# Recognition of a Se/S carrier protein-like domain by an antibody Fv

Target sequence: MEYIATFFTHFGANQFCRTLKKINIKYRMMPVPRKLSSSCGTCVRFFSDDIEFSKNSDDIEGLYKIENDDYIAVFINE

Starting Fv: VH: EVQLVESGPGLVKPSETLSLTCTVSRFSLDDDVFTWIRQPPGKGLEWIGGISTDGSTQYSSWAKSRVTISVDTSKNQFSLKLSSVTAADTAVYYCARLGLLRYDGDTEGGLWGQGTLVTVSS VL: DIQMTQSPSSLSASVGDRVTITCQSIKSIVFNAVGWYQQKPGKAPKLLIYEADKLESGVPSRFSGSGSGTDFTLTISSLQPEDFATYYCAGSGPSSLDATFGQGTKVEIK

Predicted structure:
Amino acid sequence: MEYIATFFTHFGANQFCRTLKKINIKYRMMPVPRKLSSSCGTCVRFFSDDIEFSKNSDDIEGLYKIENDDYIAVFINE
Amino acid sequence: EVQLVESGPGLVKPSETLSLTCTVSRFSLDDDVFTWIRQPPGKGLEWIGGISTDGSTQYSSWAKSRVTISVDTSKNQFSLKLSSVTAADTAVYYCARLGLLRYDGDTEGGLWGQGTLVTVSS
Amino acid sequence: DIQMTQSPSSLSASVGDRVTITCQSIKSIVFNAVGWYQQKPGKAPKLLIYEADKLESGVPSRFSGSGSGTDFTLTISSLQPEDFATYYCAGSGPSSLDATFGQGTKVEIK
């Protein structure tokens, strides 16, 4: 499954990338797509079959599943 | 500079366990990934499995039932155990960091040990 | 899960020829996590190209990589005598832990 995470701060994006690296998930930091709004202009794109590790993250503003060029919210914090 | 050196017995009897060690000149506190690869004489490279410095592993489908990869950070070592060997397991065994994907700020390149020949014979 | 099918298995070429080697994955490779290696007899492989199209430091500019998704290509624009070797593609999936290699291409200089 393909996901994009958005963040409240760039620091939060960096912290999430460290988490992905620790659990051996490839990622790419990129500008937030025009279809999404975010407090931080940076998002993190990754692929995973399991996203339980992300559900309690204070760093993530929104987690979106990507399907056919659509962004489907999994959760949005705040 | 990181260096990788494979070590272990060059001869293993059929049905026994092949055991190799990769010594890394220094461990990073970063979550690095190292890989075991083998090459049978005159044949291509075969991925065996990978390990991160925190001990997480993944194995090729052919290796899953017979291979264990582990790490000992106190010794800067990764190990490979391949059980129930046959002549088909005769190969040069490498440990490596593949270097296929890099993130901004990373300068890590591909790095390979020199390889060690393991022969399975009576 | 990842399988890389490399072709051709061997080729013969003259110095100065343009050489092209292809590698195809069954599953789409995310983030262009594909590399190309050169291996000379009795030596460990040497990384030439990473992230499908990026040249490793110290590698001559006659080597280039291209492709995305499932289809990847290594090109040697003008073959030199020192390029006689076997070449392998390697790919990785969503996990940083997995990898696979193509079957290899032996390049012989005529």
């Amino acid at each position: 499954m393909e996901y994009i995470a958005t963040f409240f701060t760039h620091f939060g994006a960096n912290q999430f990338c460290r988490t992905l690296k620790k659990i051996n998930i490839k990622y790419r930091m990129m500008p937030v797509p025009r279809k999404l709004s975010s407090s931080c202009g940076t998002c993190v794109r990754f692929f995973s079959d399991d996203i339980e590790f992300s559900k309690n993250s204070d760093d993530i503003e929104g987690l979106y599943k990507i399907e056919n060029d659509d962004y489907i919210a999994v959760f949005i914090n705040e | 500079e990181v260096q990788l050196v494979e070590s272990g017995p060059g001869l293993v009897k059929p049905s026994e366990t092949l055991s190799l060690t990769c010594t890394v000149s220094r461990f990073s506190l970063d979550d690095d990934v190292f890989t075991w690869i083998r090459q049978p004489p005159g044949k291509g490279l075969e991925w065996i499995g990978g390990i991160s410095t925190d001990g997480s592993t993944q194995y090729s489908s052919w290796a899953k039932s017979r291979v264990t990869i582990s790490v000992d950070t106190s010794k800067n070592q990764f190990s490979l155990k391949l059980s129930s060997v046959t002549a088909a397991d005769t190969a040069v065994y490498y440990c490596a960091r593949l270097g296929l994907l890099r993130y901004d700020g990373d300068t890590e390149g591909g790095l390979w040990g020199q390889g060690t020949l393991v022969t399975v014979s009576s | 899960d990842i399988q890389m099918t490399q072709s051709p298995s061997s080729l013969s070429a003259s110095v100065g020829d343009r050489v092209t080697i292809t590698c195809q994955s069954i599953k789409s490779i995310v983030f262009n996590a594909v590399g190309w290696y050169q291996q000379k007899p009795g030596k460990a492989p040497k990384l030439l190209i990473y992230e499908a199209d990026k040249l490793e430091s110290g590698v001559p500019s006659r080597f280039s990589g291209s492709g995305s998704g499932t289809d990847f290509t290594l090109t040697i624009s003008s073959l030199q005598p020192e390029d006689f070797a076997t070449y392998y593609c390697a790919g990785s999936g969503p996990s940083s832990l997995d990898a696979t290699f193509g079957q290899g291409t032996k390049v012989e200089i005529k």

The target was a putative Se/S carrier protein-like domain-containing protein from Bacillota. Its site ran from the end of a helix (Lys21 to Ile23), through a loop (Asn24 to Tyr27), into a strand (Arg28 and Met29), and included Arg45 to Phe47 on another strand. All structures and changes in binding described here were calculated from modelled interfaces, not measured.

In the starting design, light residues 92 to 97 of CDR-L3 followed the target loop, light Phe31 lay across the loop and strands, and heavy Leu101 and Tyr103 reached in from CDR-H3. Antibody residues are labelled heavy or light and numbered sequentially along each chain; unlabelled residues belong to the target. Each mutant was compared with the template, the best design up to that point.

## 1. Heavy Asp54Phe

Heavy Asp54Phe was predicted to be neutral and was not kept. The CDR-H2 aspartate had only grazed Lys22 and Asn24, whereas the ring rested against Lys22. Heavy Ser56 gained a hydrogen bond to Asn24 while light Phe31 lost its backbone bond to Arg28, changes that may have cancelled.

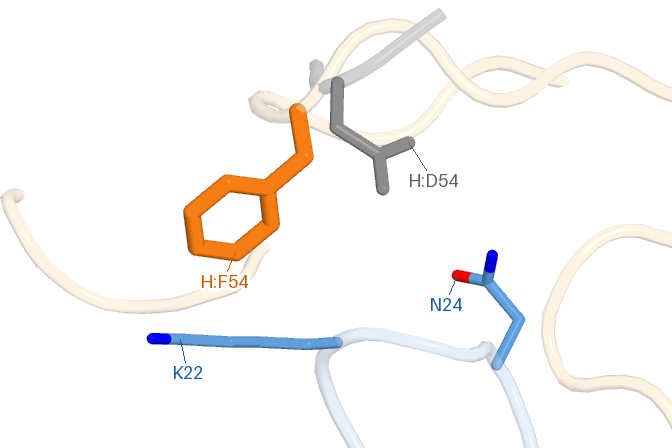
Heavy Asp54Phe, with the old side chain in gray, the new one in orange, and target Lys22 and Asn24 in blue. Only one of the repeated predictions is pictured each time, with dashes for its possible hydrogen bonds; some don't hold up in repeat predictions, and the text doesn't count them.

## 2. Heavy Leu101Phe

Predicted to be strongly beneficial, heavy Leu101Phe became the template. Leucine had packed against Lys26 alone, but phenylalanine also reached Arg28. An aromatic face can lie along a long basic side chain and attract its charge, which probably suited this pair.

Heavy Tyr103 also gained packing against Lys21 and Lys26, and its hydrogen bond moved from the backbone of Tyr27 to that of Ile25. Light Phe31 gave up its backbone bond to Arg28.

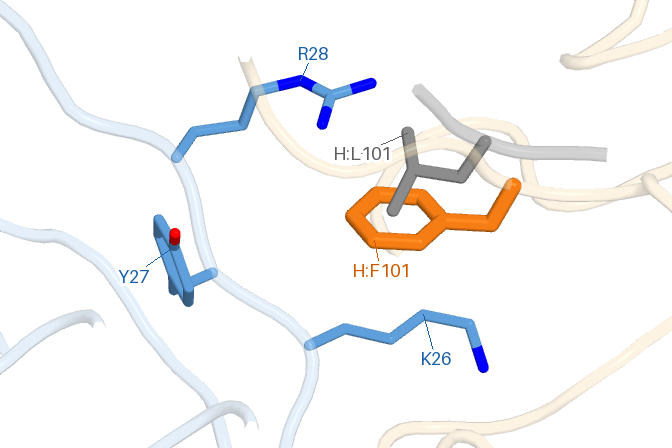
Heavy Leu101Phe beside target Lys26, Tyr27 and Arg28.

## 3. Heavy Ser56Leu/light Asp98Thr

The double mutant heavy Ser56Leu/light Asp98Thr was predicted to be beneficial, and both mutations joined the template. The serine had hardly reached Asn24, whereas leucine found a hydrophobic partner in Ile23. Nearby, heavy Asp54 formed a salt bridge with Lys22. Light residue 98 made no lasting target contact in either form, so CDR-H2 seemed the likelier source of the gain, although neither mutation was tested alone.

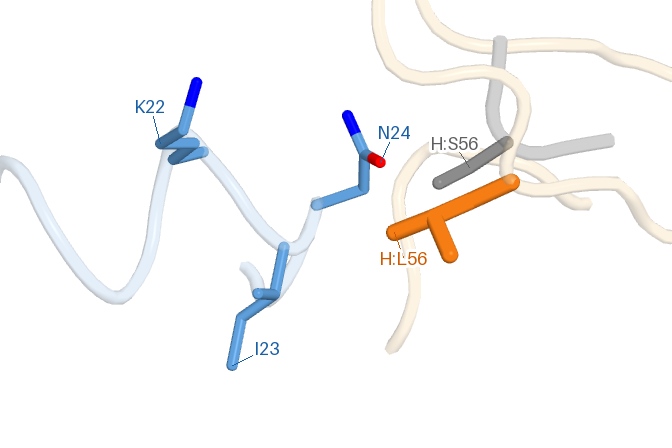
Heavy Ser56Leu beside target Lys22, Ile23 and Asn24.

## 4. Light Gly93Ile/Ser96Thr

Light Gly93Ile/Ser96Thr was predicted to be strongly deleterious. The threonine preserved the main-chain pairing with Asn24 and the packing against Lys26. The isoleucine, however, lost the glycine's backbone hydrogen bond to Lys26, and light Pro94 lost its own as well. A branched side chain may have distorted a turn suited to glycine, but the two mutations were not separated.

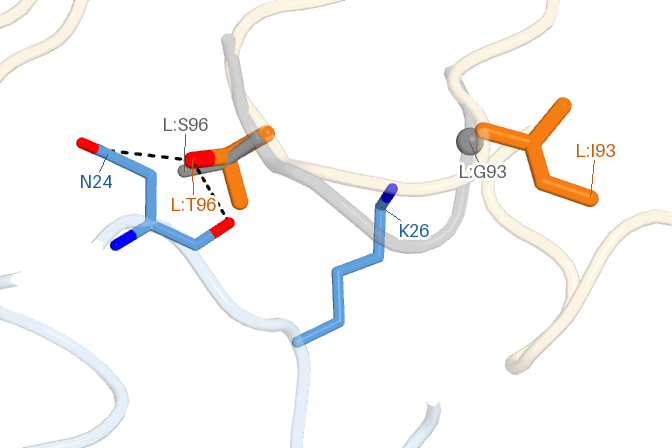
Light Gly93Ile/Ser96Thr with target Asn24 and Lys26.

## 5. Heavy Asp31Asn/Asp54Ser

The prediction for heavy Asp31Asn/Asp54Ser was neutral, and the template stood. Heavy residue 31, in CDR-H1, exchanged packing against Lys21 for hydrogen bonds to Asn24 and the Lys22 backbone. Light Ser96 also gained a bond to Asn24, while heavy residue 54 lost its salt bridge to Lys22. Either the new bonds compensated or the bridge had contributed little.

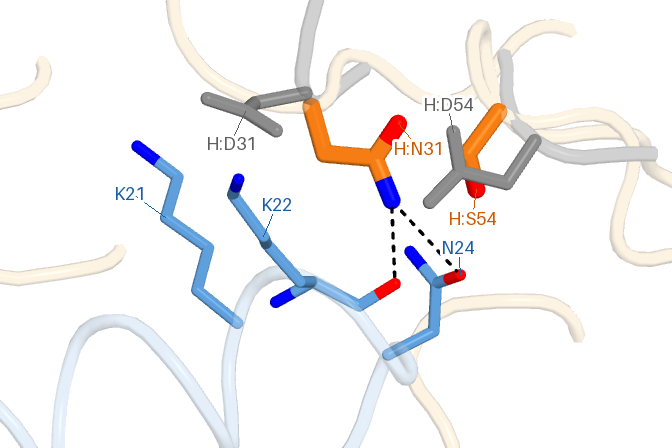
Heavy Asp31Asn/Asp54Ser with target Lys21, Lys22 and Asn24.

## 6. Heavy Asp104Thr/light Ser96Arg

Heavy Asp104Thr/light Ser96Arg left predicted binding essentially unchanged and was set aside. The arginine kept the main-chain pairing with Asn24 and extended to Lys21, packing against it and hydrogen bonding to its backbone. Heavy residue 104 lost its faint contact with Tyr27 and Met29, and heavy Tyr103 stopped packing against Ile25. The cost of ordering a flexible cation near lysines may have offset the added contacts.

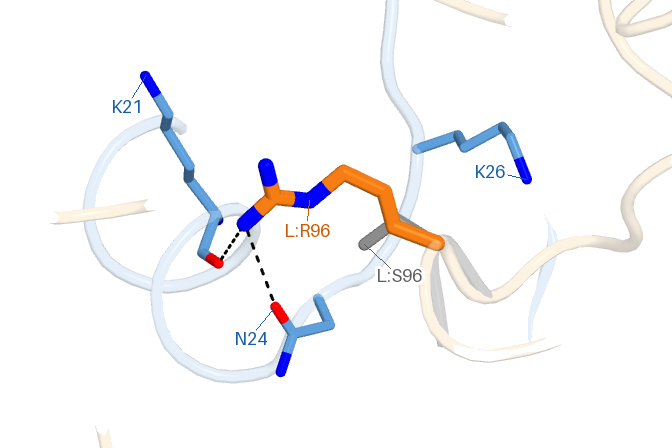
Light Ser96Arg with target Lys21, Asn24 and Lys26.

## 7. Heavy Phe101Glu/Arg102Glu

A strongly deleterious effect was predicted for heavy Phe101Glu/Arg102Glu. Heavy Glu101 formed salt bridges with both Lys26 and Arg28, but heavy residue 102 lost its backbone bond to Arg28, and heavy Tyr103 let go of Lys21 and Ile25. Complementary charge apparently could not replace the ring and the surrounding CDR-H3 contacts, perhaps because burying carboxylates strips them of water. Either mutation could have contributed.

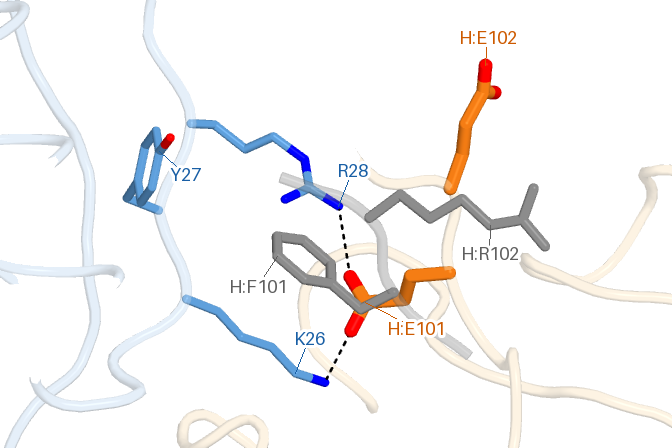
Heavy Phe101Glu/Arg102Glu with target Lys26, Tyr27 and Arg28.

## 8. Light Ser95Gly

Light Ser95Gly was predicted to be deleterious. Glycine retained the backbone bond to Lys26 but lacked the hydroxyl that had bonded to the Asn24 backbone. Light Ser96 gained packing against Asn24, while heavy Leu56 left Ile23. The serine may have steadied CDR-L3, both through its hydroxyl and by being less flexible than glycine.

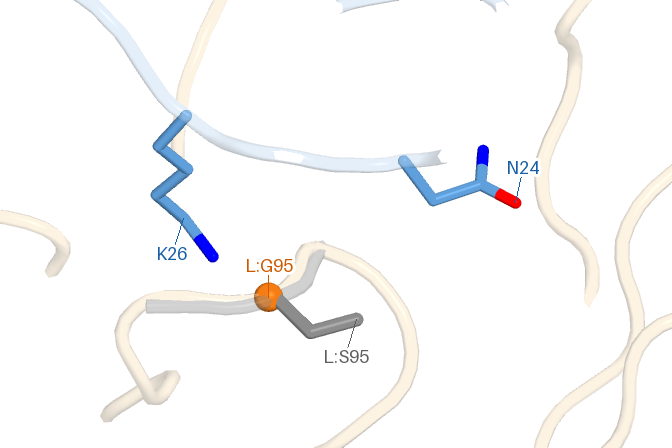
Light Ser95Gly beside target Asn24 and Lys26.

## 9. Heavy Phe101Thr

With heavy Phe101Thr, the prediction was strongly deleterious. Threonine still touched Lys26 but fell short of Arg28. Heavy Tyr103 lost Lys21 and Ile25 and returned to its earlier bond with the Tyr27 backbone. This reversal suggested that the phenylalanine both covered the basic pair and positioned the nearby tyrosine.

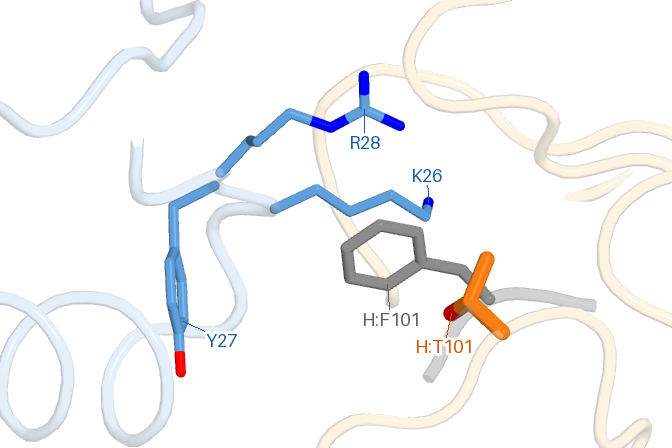
Heavy Phe101Thr beside target Lys26, Tyr27 and Arg28.

## 10. Light Phe31Trp/Ser95Ile

Light Phe31Trp/Ser95Ile was computed to be strongly deleterious. Tryptophan kept most of the phenylalanine's partners but missed Phe46. Isoleucine replaced the serine's hydrogen bonds with packing against Asn24 and Ile25.

In CDR-H3, heavy Asp104 gained a salt bridge to Arg28, but heavy Asp106 lost one to Lys21, and heavy Tyr103 no longer packed against Ile25 or Lys26. The added bulk at one or both positions may have shifted the whole interface.

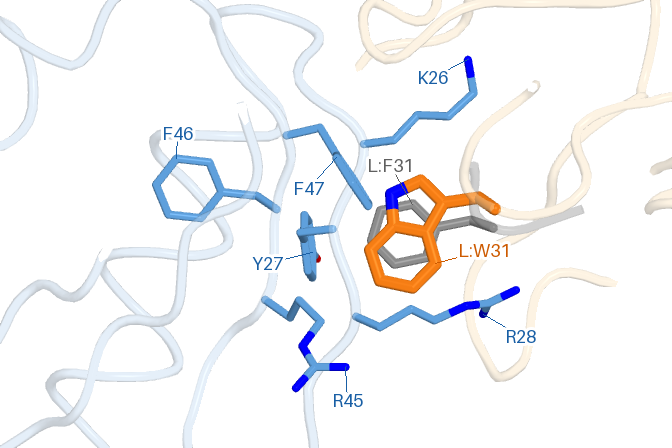
Light Phe31Trp with target Lys26 to Arg28 and Arg45 to Phe47.

## 11. Light Phe31Tyr

Light Phe31Tyr was predicted to be deleterious. Tyrosine made hydrogen bonds to Glu2 and the Phe46 backbone, and its own backbone bonded to Arg28. Yet it lost the packing against Phe47, and heavy Phe101 came away from Arg28. Accommodating the hydroxyl seemingly cost more in packing than the new bonds returned.

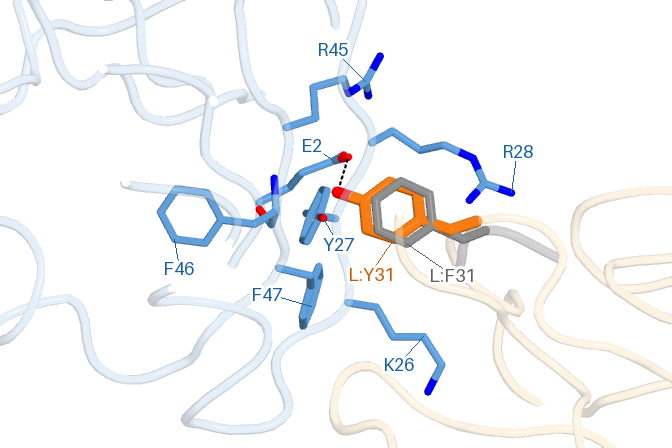
Light Phe31Tyr with target Glu2, Lys26 to Arg28 and Arg45 to Phe47.

## 12. Light Phe31Asn

For light Phe31Asn, the predicted effect was strongly deleterious. The mutant could not be placed reliably on the target, so its contacts remained unknown. A small polar amide presumably could not fill the space where the ring had spanned the loop and both strands.

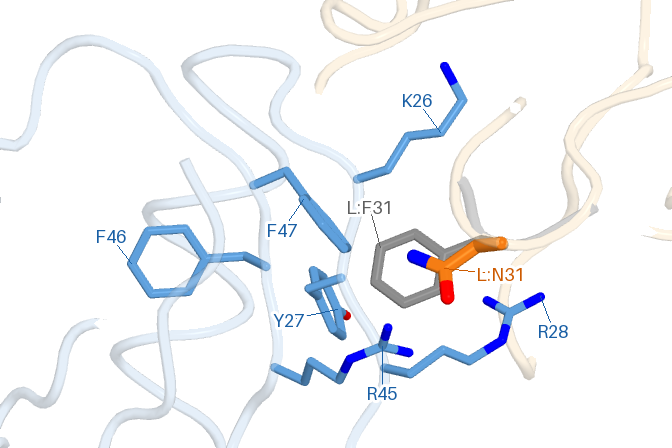
Light Phe31Asn laid onto the template's pose, with target Lys26 to Arg28 and Arg45 to Phe47.

## 13. Heavy Tyr103Ile/light Ser95Lys

Together, heavy Tyr103Ile/light Ser95Lys were predicted to be strongly deleterious. The tyrosine had contacted Lys21 and Ile25 through Tyr27, whereas isoleucine reached only Tyr27. The lysine packed against Asn24 without the serine's bond to its backbone, and the salt bridges from heavy Asp54 and Asp106 disappeared. Both the missing ring and the extra positive charge near a basic site were plausible causes.

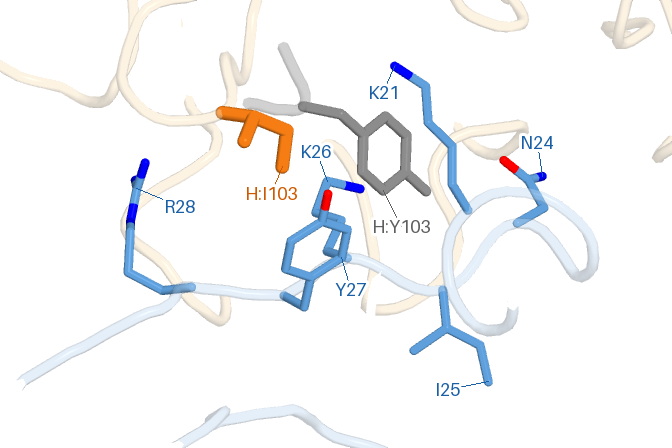
Heavy Tyr103Ile with target Lys21 and Asn24 to Arg28.

## 14. Light Ser96His

Light Ser96His was predicted to be neutral and was not adopted. Histidine packed against Asn24 instead of Lys26, and the side-chain bonds from light residues 95 and 96 to the Asn24 backbone were lost. The main-chain pairing with Asn24 survived, as it had with arginine, and was perhaps what mattered here. The result also suggested that the missing hydroxyl bond alone had not explained the cost of light Ser95Gly.

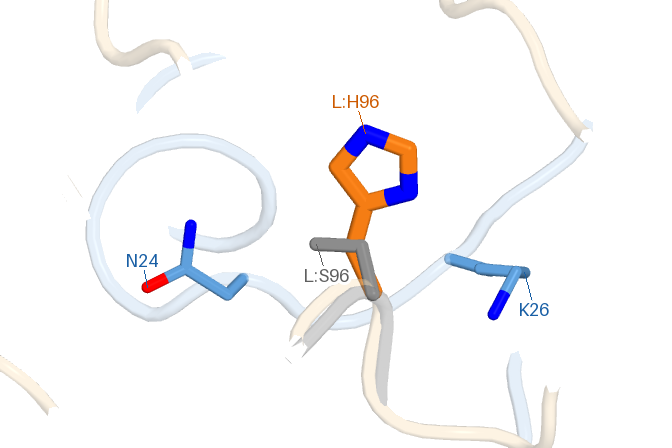
Light Ser96His beside target Asn24 and Lys26.

## 15. Light Pro94Gln

A neutral effect was predicted for light Pro94Gln, and the template was retained. Glutamine packed against Phe47 as proline had. The main-chain bond to Lys26 was lost, while light Ser96 gained a bond to Asn24. That same loss was therefore unlikely to account by itself for the large penalty of light Gly93Ile/Ser96Thr.

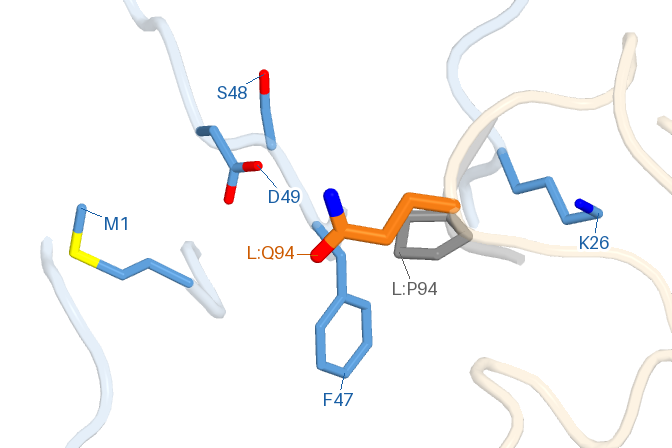
Light Pro94Gln with target Met1, Lys26, Phe47, Ser48 and Asp49.

## The resulting design and the preferences of the site

The best design was mutant 3, carrying heavy Leu101Phe/Ser56Leu and light Asp98Thr. It was predicted to bind far better than the starting Fv, with moderate confidence in the modelled interface.

Final Fv: VH: EVQLVESGPGLVKPSETLSLTCTVSRFSLDDDVFTWIRQPPGKGLEWIGGISTDGLTQYSSWAKSRVTISVDTSKNQFSLKLSSVTAADTAVYYCARLGLFRYDGDTEGGLWGQGTLVTVSS VL: DIQMTQSPSSLSASVGDRVTITCQSIKSIVFNAVGWYQQKPGKAPKLLIYEADKLESGVPSRFSGSGSGTDFTLTISSLQPEDFATYYCAGSGPSSLTATFGQGTKVEIK

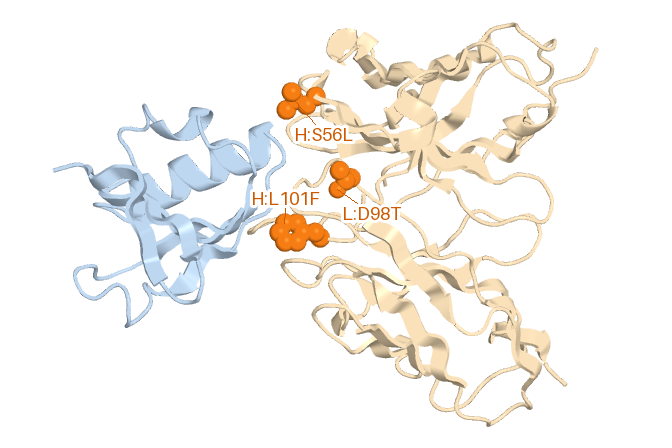
The final complex, with the target in pale blue, the Fv in pale orange and the mutated side chains as orange spheres.

The predictions favored aromatic side chains around the target's Lys26 to Arg28 segment. Phenylalanine was preferred to leucine or threonine at heavy 101, and to tyrosine or asparagine at light 31, where it also covered Arg45 to Phe47. Tyrosine at heavy 103 and a hydrophobic leucine at heavy 56, facing Ile23, also appeared useful, although both were changed only in double mutants.

Along Asn24 to Lys26, the predictions favored a compact CDR-L3 bonded largely through its backbone, with serine at light 95 and probably glycine at light 93. Light 94 and 96 and heavy 31, 54 and 104 accepted substitutions without gain. The changes to avoid, on this evidence, were added bulk at light 93 or 95 and any trade of aromatic packing for salt bridges or hydrogen bonds, even on so basic a surface.